User: The target is a bacterial CBS domain-containing protein.

Target sequence: MGGYDAAAIRQLVEHSAAAGTLDRQNHEALAGALDLQTLTLGDLLPQGQHPVKVAPDADVEAVQNAAACSGHLRILVQPDHTPESVPGVVHVRDTLTMEPSAPIQPLIQQALTLPSTTPLHEALASMRRNSRQLAAVTQDNRFTGVVTLTDVLRGVLPRAA

Starting minibinder sequence: MSEILREIYDELIDEAAREFLRDLEKAKKSAKGEEDLKRQRKKLSRKFKRFKEAVLEVIAEFQ

Computed backbone of the complex, before any changes:
């Protein structure tokens, strides 16, 4: 709802009954499944980790240092003066044979970008279709955060009580 | 099949990248100056390049 969809709830109950007796004490798992149908990328962002990023004029060494400190192999690239701009991404593995002072601009890839209103199941499908482990999230065409494939998968799977 | 080989390649190269980063941190702590660090970094880059080439040669055998 507002108006919840009674037909969808009935199908869920009938499906559970057909699969065998569902333990009604697992109310949280059922509630999590219903929340799944309404959750969006925007709902995941408040608990996300701070993204690790470098400026577009950074060098290879800056990317490698960011990766070493964070443990992340994918580093966001965004101008300091435009924190709402959609970032690019550099994979640290593409830097490892380059000079430390080399510019990173040739290595920057465009991030998969999804609106914050995107339902989780659509986000998962898009990330899988594009073979992307990370997506930038926008609201009103402004960058608001990142989600990983793991974040999205955790949100689409029922939670154990 | 080629999708599986790509996944294997990605896994191996990502692990090699993590090892590179660990070894670089050790080099920063043990280096006897900037020239020594530069030399150690170049050694790590050559090690990574040789490993990457070896993985590609093995994968090429499977076509």
């Amino acid at each position: 709802m507002g108006g919840y969809d009674a037909a969808a709830i009935r199908q869920l109950v009938e499906h559970s009954a057909a699969a065998g007796t569902l333990d009604r004490q697992n109310h949280e798992a059922l509630a999590g499944a219903l929340d799944l149908q309404t959750l969006t990328l925007g709902d995941l962002l408040p608990q996300g980790q701070h993204p690790v990023k470098v400026a577009p004029d950074a060098d290879v060494e800056a990317v490698q240092n960011a990766a070493a400190c964070s443990g992340h192999l994918r580093i966001l690239v965004q101008p300091d003066h435009t924190p709402e701009s959609v970032p690019g991404v550099v994979h640290v593995r593409d830097t490892l044979t380059m000079e430390p002072s080399a510019p990173i601009q040739p290595l920057i890839q465009q991030a998969l970008t999804l609106p914050s209103t995107t339902p989780l199941h659509e986000a998962l499908a898009s990330m899988r279709r594009n073979s992307r482990q990370l997506a930038a999230v926008t609201q009103d065409n402004r960058f608001t955060g990142v989600v990983t494939l793991t974040d999205v998968l955790r949100g689409v799977l029922p939670r154990a009580a | 099949m080629s999708e599986i080989l790509r996944e294997i390649y990605d896994e191996l190269i990502d692990e090699a990248a993590r090892e590179f980063l660990r070894d670089l941190e050790k080099a920063k702590k043990s280096a006897k100056g900037e020239e020594d660090l530069k030399r150690q970094r170049k050694k790590l880059s050559r090690k990574f390049k040789r490993f990457k080439e070896a993985v590609l040669e093995v994968i090429a055998e499977f076509q």

Expert: The structures and outcomes discussed here are computed predictions, not measurements.

User: Binder Leu21 rests against target Gln64, Ala67 and Val92. Does L21V bring about stronger binding than the starting design, our reference?

Expert: No, predicted binding weakens. Val21 touches target Ala67 and Leu73, and the binder shifts, gaining some packing but losing contacts that include its Lys28 hydrogen bond to target Asn65. Valine is probably too short to fill leucine's place.

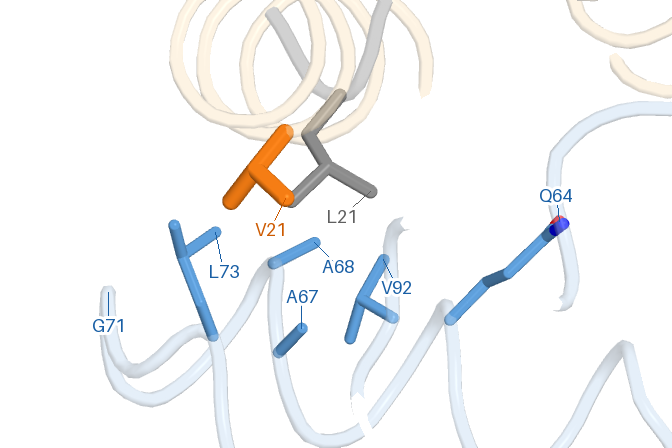
L21V, with the old side chain gray, the new one orange, and target residues including Gln64, Ala67, Leu73 and Val92 blue. Only one of the repeated predictions is pictured each time, with dashes for its possible hydrogen bonds; the discussion ignores those that don't recur across predictions.

User: Binder Ala17 lies against target Arg93 and Phe20 against target Leu96, while Lys49 grazes target Thr97. Classify A17Y, F20V and K49S together: enhancing, neutral or detrimental?

Expert: Strongly detrimental in the prediction, with no reliable bound arrangement. Tyrosine may be too bulky for alanine's space, though the variant does not isolate that change.

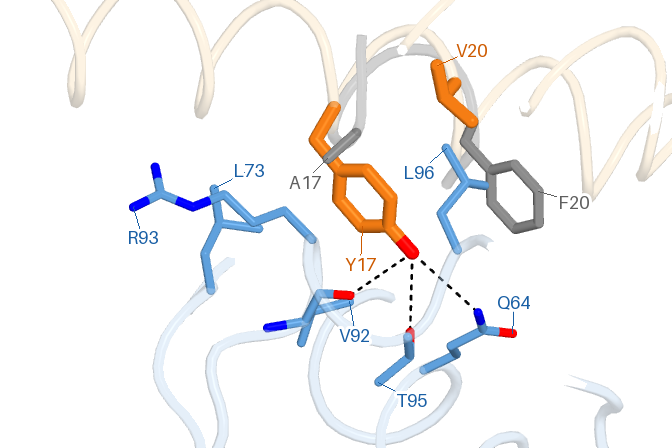
A17Y and F20V near target Val92, Arg93 and Leu96.

User: Can I order L21W with K49T without losing binding? Binder Leu21 sits among target Gln64, Ala67 and Val92, and Lys49 just reaches target Thr97.

Expert: No, binding likely drops sharply. The model finds no convincing complex. Tryptophan may overfill the site that valine seems to underfill, although K49T could contribute.

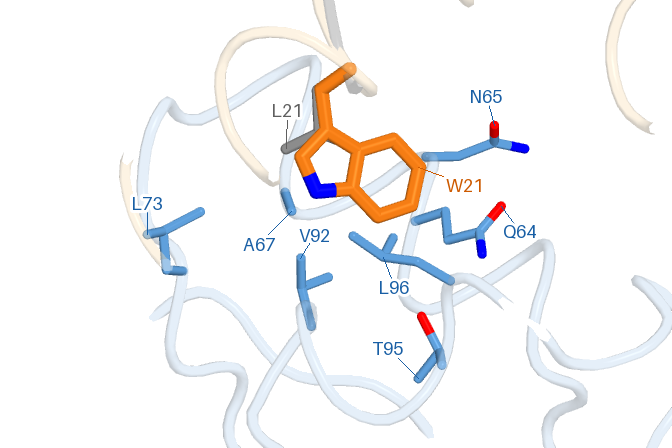
L21W laid onto the reference pose, near target Gln64, Ala67 and Val92.

User: Binder Asp10 forms a salt bridge with target Arg93, Ala17 touches that arginine, and Arg18 leans on target Leu73. Do D10W, A17Y and R18V strengthen binding?

Expert: No, modelled binding is far weaker, and the binder's placement is uncertain. Removing a negative charge while adding bulky rings plausibly spoils the fit around target Arg93.

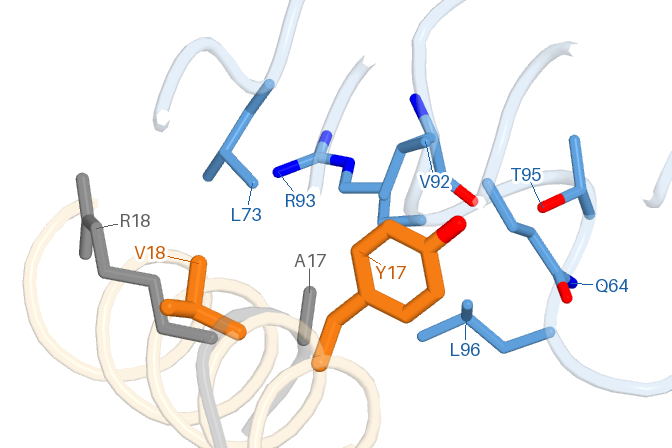
A17Y and R18V laid onto the reference pose, near target Leu73 and Arg93.

User: Binder Phe20 and Phe48 cover target Leu96, with Phe48 also on Thr97. Binder Arg41 pairs with target Glu61, hydrogen-bonds to Gln64 and touches Pro100. How would you classify F20H, R41H and F48Q?

Expert: Highly detrimental, as predicted, leaving no trustworthy pose. Histidine lacks arginine's reach and dependable charge, and the cover over target Leu96 becomes more polar. Either could matter.

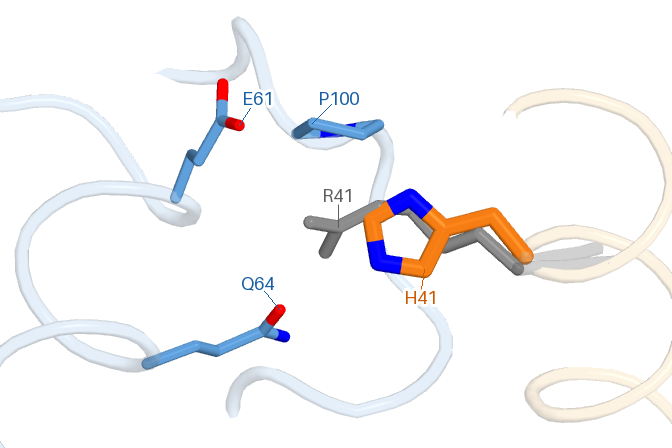
R41H laid onto the reference pose, beside target Glu61, Gln64 and Pro100.

User: Binder Asp14 pairs with target Arg93 and touches Leu73. Can I safely order D14R with F20I and R41S, which alter the residues facing target Leu96 and Glu61?

Expert: No, expect much weaker binding. No dependable complex emerges. Binder Arg14 probably repels target Arg93, while Ser41 cannot supply a salt bridge.

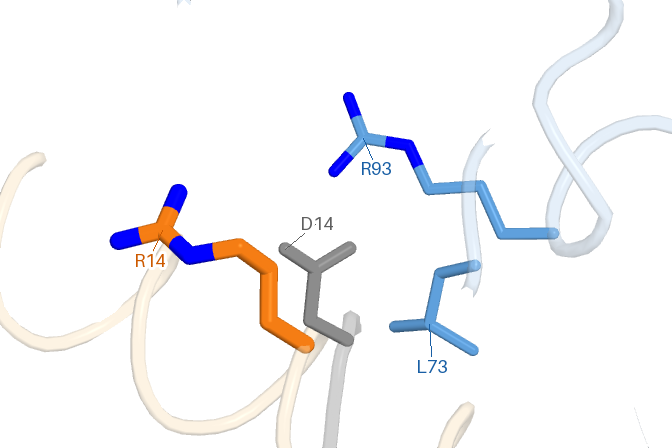
D14R laid onto the reference pose, beside target Leu73 and Arg93.

User: Binder Glu25 touches target Ala68, Arg41 pairs with target Glu61, and Ser45 hydrogen-bonds to the backbone of target Leu96. Do E25M, R41N and S45Y give stronger binding?

Expert: No, computed binding weakens greatly, with no clear docking position. Asparagine gives up the charge, and tyrosine may not fit where serine approaches the backbone.

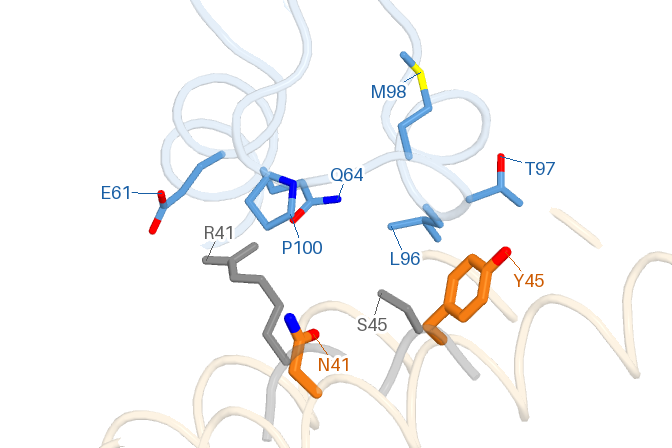
S45Y and R41N near target Glu61, Leu96 and Pro100.

User: Binder Phe20 lies against target Leu96. Is F20S alone enhancing, neutral or detrimental?

Expert: About neutral in the model, so the reference stays. The pose shifts and Ser20 only brushes target Leu96. The ring seems dispensable, suggesting that the earlier variants replacing it suffer mainly from their other changes.

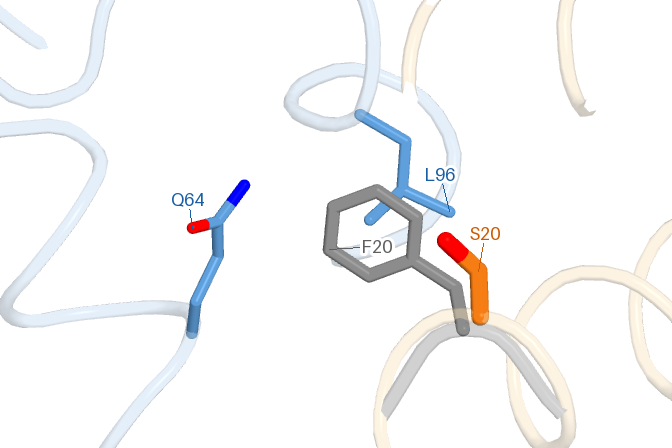
F20S beside target Gln64 and Leu96.

User: Binder Asp10, Glu25 and Ser45 meet target Arg93, Ala68 and Leu96, respectively. Can I order D10Y, E25Y and S45L without worry?

Expert: No, binding likely falls steeply. The binder cannot be placed reliably. Trading a salt bridge and a backbone hydrogen bond for extra bulk is a plausible cause.

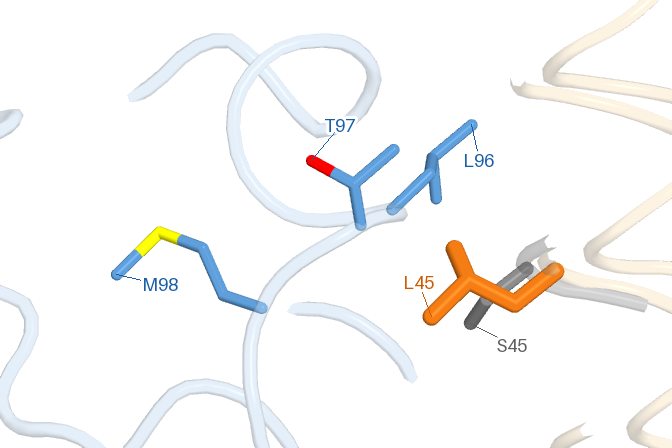
S45L laid onto the reference pose, beside target Leu96, Thr97 and Met98.

User: Binder Leu24, in the first helix, grazes target Gln64. Does L24P strengthen binding?

Expert: No, predicted binding is far weaker, without a credible complex. Proline lacks the backbone hydrogen that a helix needs, so it probably distorts the helix carrying much of the interface.

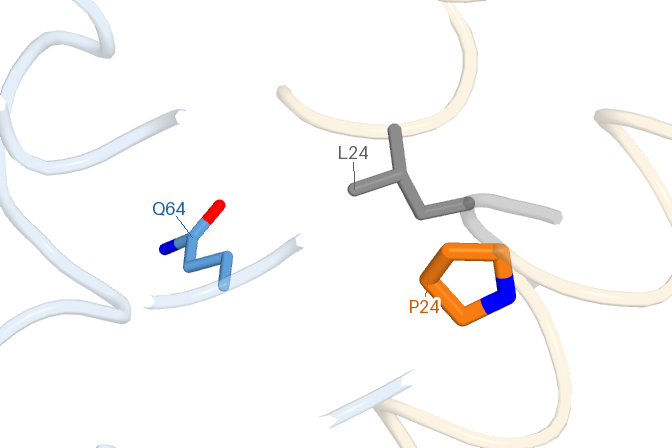
L24P beside target Gln64.

User: Binder Phe62, near the end of the second helix, has no lasting target contact. How does F62L classify?

Expert: Enhancing, according to the prediction, and this variant becomes the reference. Leu62 makes no lasting contact either, so the contacts do not explain the gain.

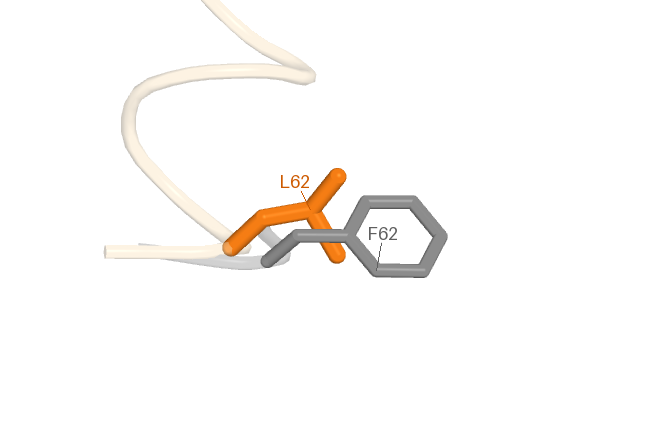
F62L, with no target residue close enough to draw.

User: Binder Arg41 reaches target Glu61, Gln64 and Pro100, and Ser45 bonds to the backbone of target Leu96. Can I order R41A with S45N and keep binding?

Expert: No, a large loss is expected, and the pose is unresolved. Alanine cannot replace arginine's interactions, and asparagine may fit poorly against the backbone. Their effects cannot be separated here.

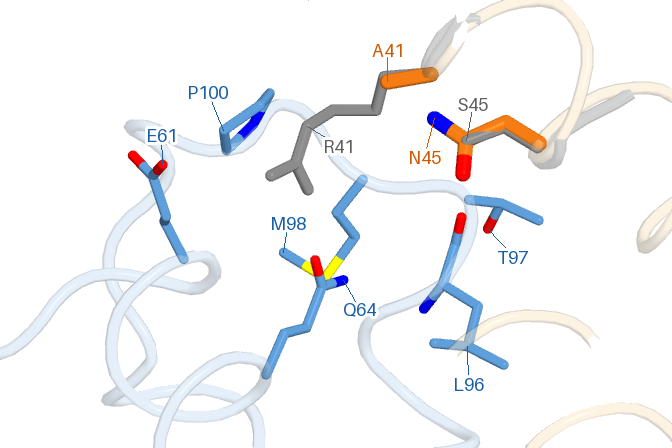
R41A and S45N laid onto the reference pose, near target Glu61, Leu96 and Pro100.

User: In this reference, binder Asp14 pairs with target Arg74 and Arg93, while Phe48 covers target Leu96 and Thr97. Do D14Q and F48E tighten binding?

Expert: No, modelled binding drops heavily, with no convincing arrangement. Glutamine cannot offset the arginines' charge, and glutamate puts a charge against a hydrophobic leucine. Both may hurt.

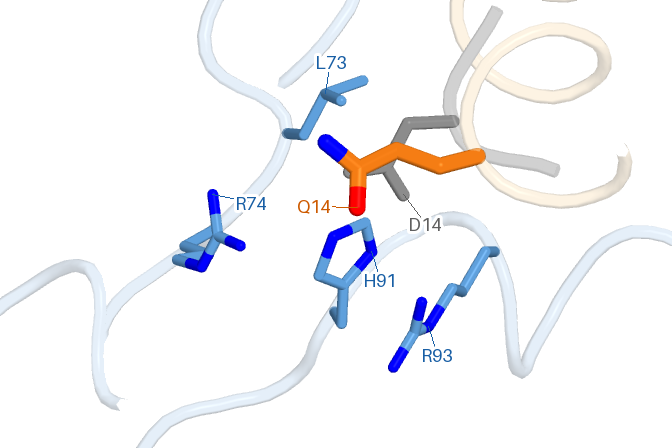
D14Q among target Leu73, Arg74, His91 and Arg93.

User: Binder Arg6 brushes target Ser131, while binder Lys52 and Val58 have no persistent target contact. How would you classify R6Q, K52R and V58A?

Expert: Enhancing in the model, so all three join F62L in the reference. Arg52 just reaches target Thr97, and the other two make no stable contact. That is too little to explain the gain or credit one change.

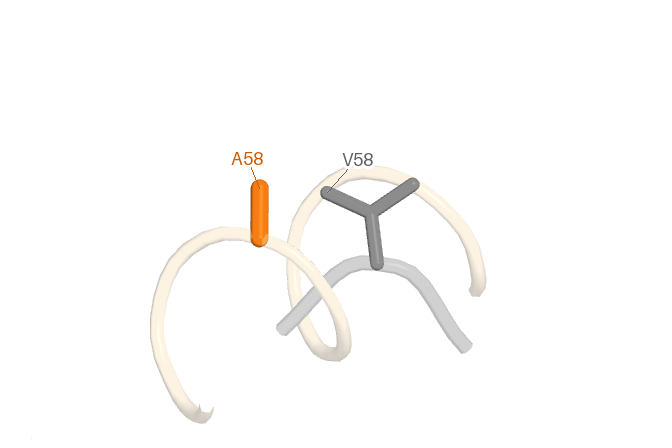
V58A, with no target residue close enough to draw.

User: Binder Leu24 skims target Gln64, and binder Lys26 and Glu34 lack regular target contacts. Can I safely order L24V, K26E and E34P?

Expert: Yes, predicted binding holds about steady, and the reference stays. The pose shifts, and none of the new residues consistently touches the target. Proline may be tolerated here because it sits near the start of the second helix.

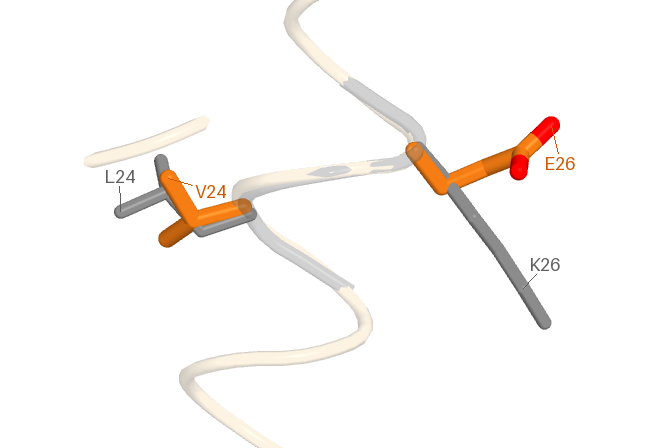
L24V and K26E, with the old binder laid onto the new pose and no target residue close enough to draw.

User: Binder Ile13, Phe20 and Glu25 rest on target Arg93, Leu96 and Ala68, respectively. Do I13D, F20W and E25I bring stronger binding?

Expert: No, predicted binding roughly matches the reference, which is kept. Those contacts persist, Asp13 adds a salt bridge to target Arg93, and Trp20 reaches target Gln64. Binder Leu21 trades target Gln64 for Ala68, and new hydrogen bonds form to target Arg93. The cost of stripping water from polar groups may cancel these gains.

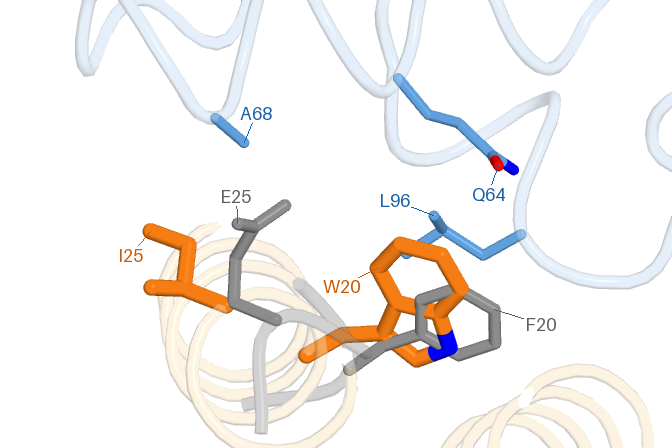
F20W and E25I near target Gln64, Ala68 and Leu96.

User: Binder Arg18 leans on target Leu73, Leu24 grazes target Gln64, and Lys28 hydrogen-bonds to target Asn65. Are R18S, L24G and K28I enhancing, neutral or detrimental?

Expert: Severely detrimental in the prediction, with no reliable pose. Serine offers less packing, isoleucine cannot make lysine's hydrogen bond, and glycine may loosen the helix. Any could contribute.

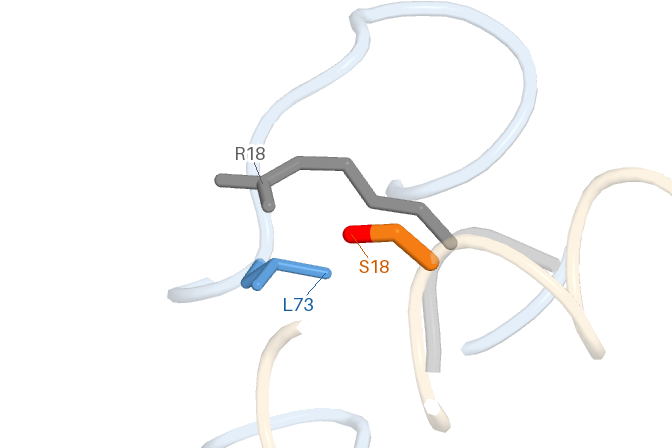
R18S beside target Leu73.

User: Binder Ile13 lies on target Arg93. Binder Asp14 pairs with target Arg74 and Arg93, hydrogen-bonds to His91 and touches Leu73. Can I order I13Q with D14Q without losing binding?

Expert: No, binding likely drops a long way. In the shifted pose, Gln13 hardly reaches target Arg93 and Gln14 keeps only target Leu73. The lost salt bridges are a likely cause, though reduced packing may add to it.

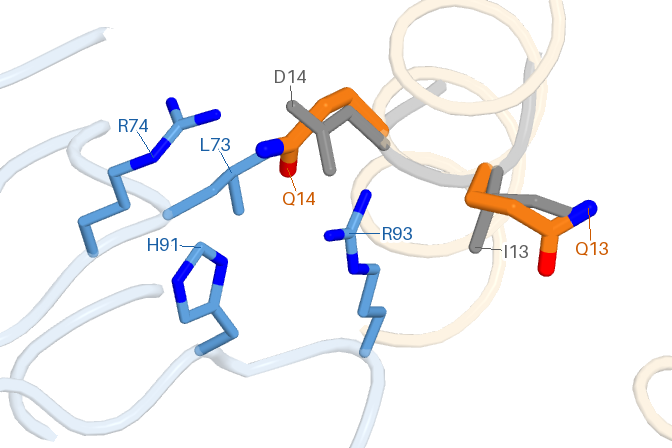
D14Q and I13Q near target Arg74, His91 and Arg93, with the old binder laid onto the new pose.

User: Binder Glu11 has no lasting target contact, and Leu24 lightly touches target Gln64. Do E11R and L24K give stronger binding than the reference?

Expert: Yes, stronger binding is predicted, and both are kept. Lys24 forms a salt bridge with target Glu61 and a hydrogen bond to target Gln64, while binder Arg41 loses its own bond to Gln64. Arg11 makes no stable contact. Lysine's reach and charge probably suit this polar patch, but E11R may also contribute.

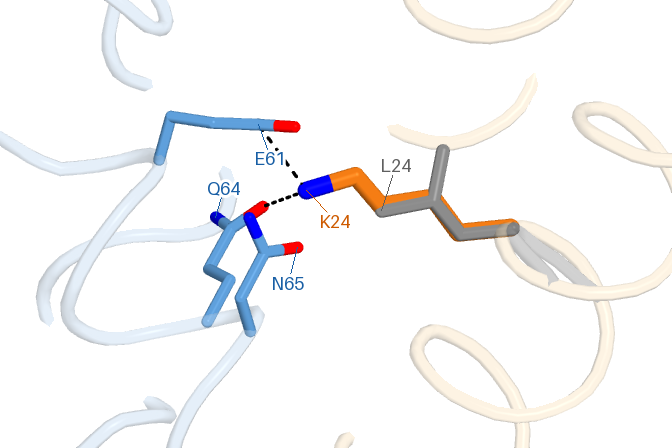
L24K beside target Glu61, Gln64 and Asn65.

User: Which design is best overall?

Expert: The one carrying R6Q, E11R, L24K, K52R, V58A and F62L. It is predicted to be far better than the start, with a confidently modelled interface.

Final sequence: MSEILQEIYDRLIDEAAREFLRDKEKAKKSAKGEEDLKRQRKKLSRKFKRFREAVLEAIAELQ

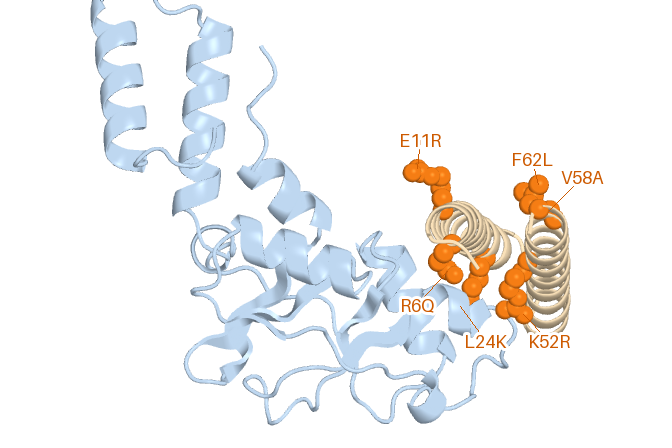
The final complex, with the target pale blue, the binder pale orange and the changed side chains as orange spheres.

User: What does this target want from a binder?

Expert: The predictions favor complementary charges around a closely fitted center. Acidic binder Asp10 and Asp14 meet target Arg93, with Asp14 also reaching target Arg74. Basic binder Lys24 and Lys28 pair with target Glu61 and bond to Gln64 and Asn65. Between them, binder position 21 suits a leucine-sized hydrophobic side chain, and position 17 appears to need a small one. Binder Ile13 and Arg18 add packing against target Arg93 and Leu73.

On the binder's second helix, the predictions favor keeping long Arg41 by target Pro100, small Ser45 at the backbone of target Leu96, and hydrophobic Phe48 over target Leu96 and Thr97. Binder position 20 is permissive.

They disfavor removing those acids, adding bulk at binder positions 17, 21 or 45, shrinking Leu21, and putting proline within the first helix. Most of these preferences come from combined changes, so individual roles remain inferences.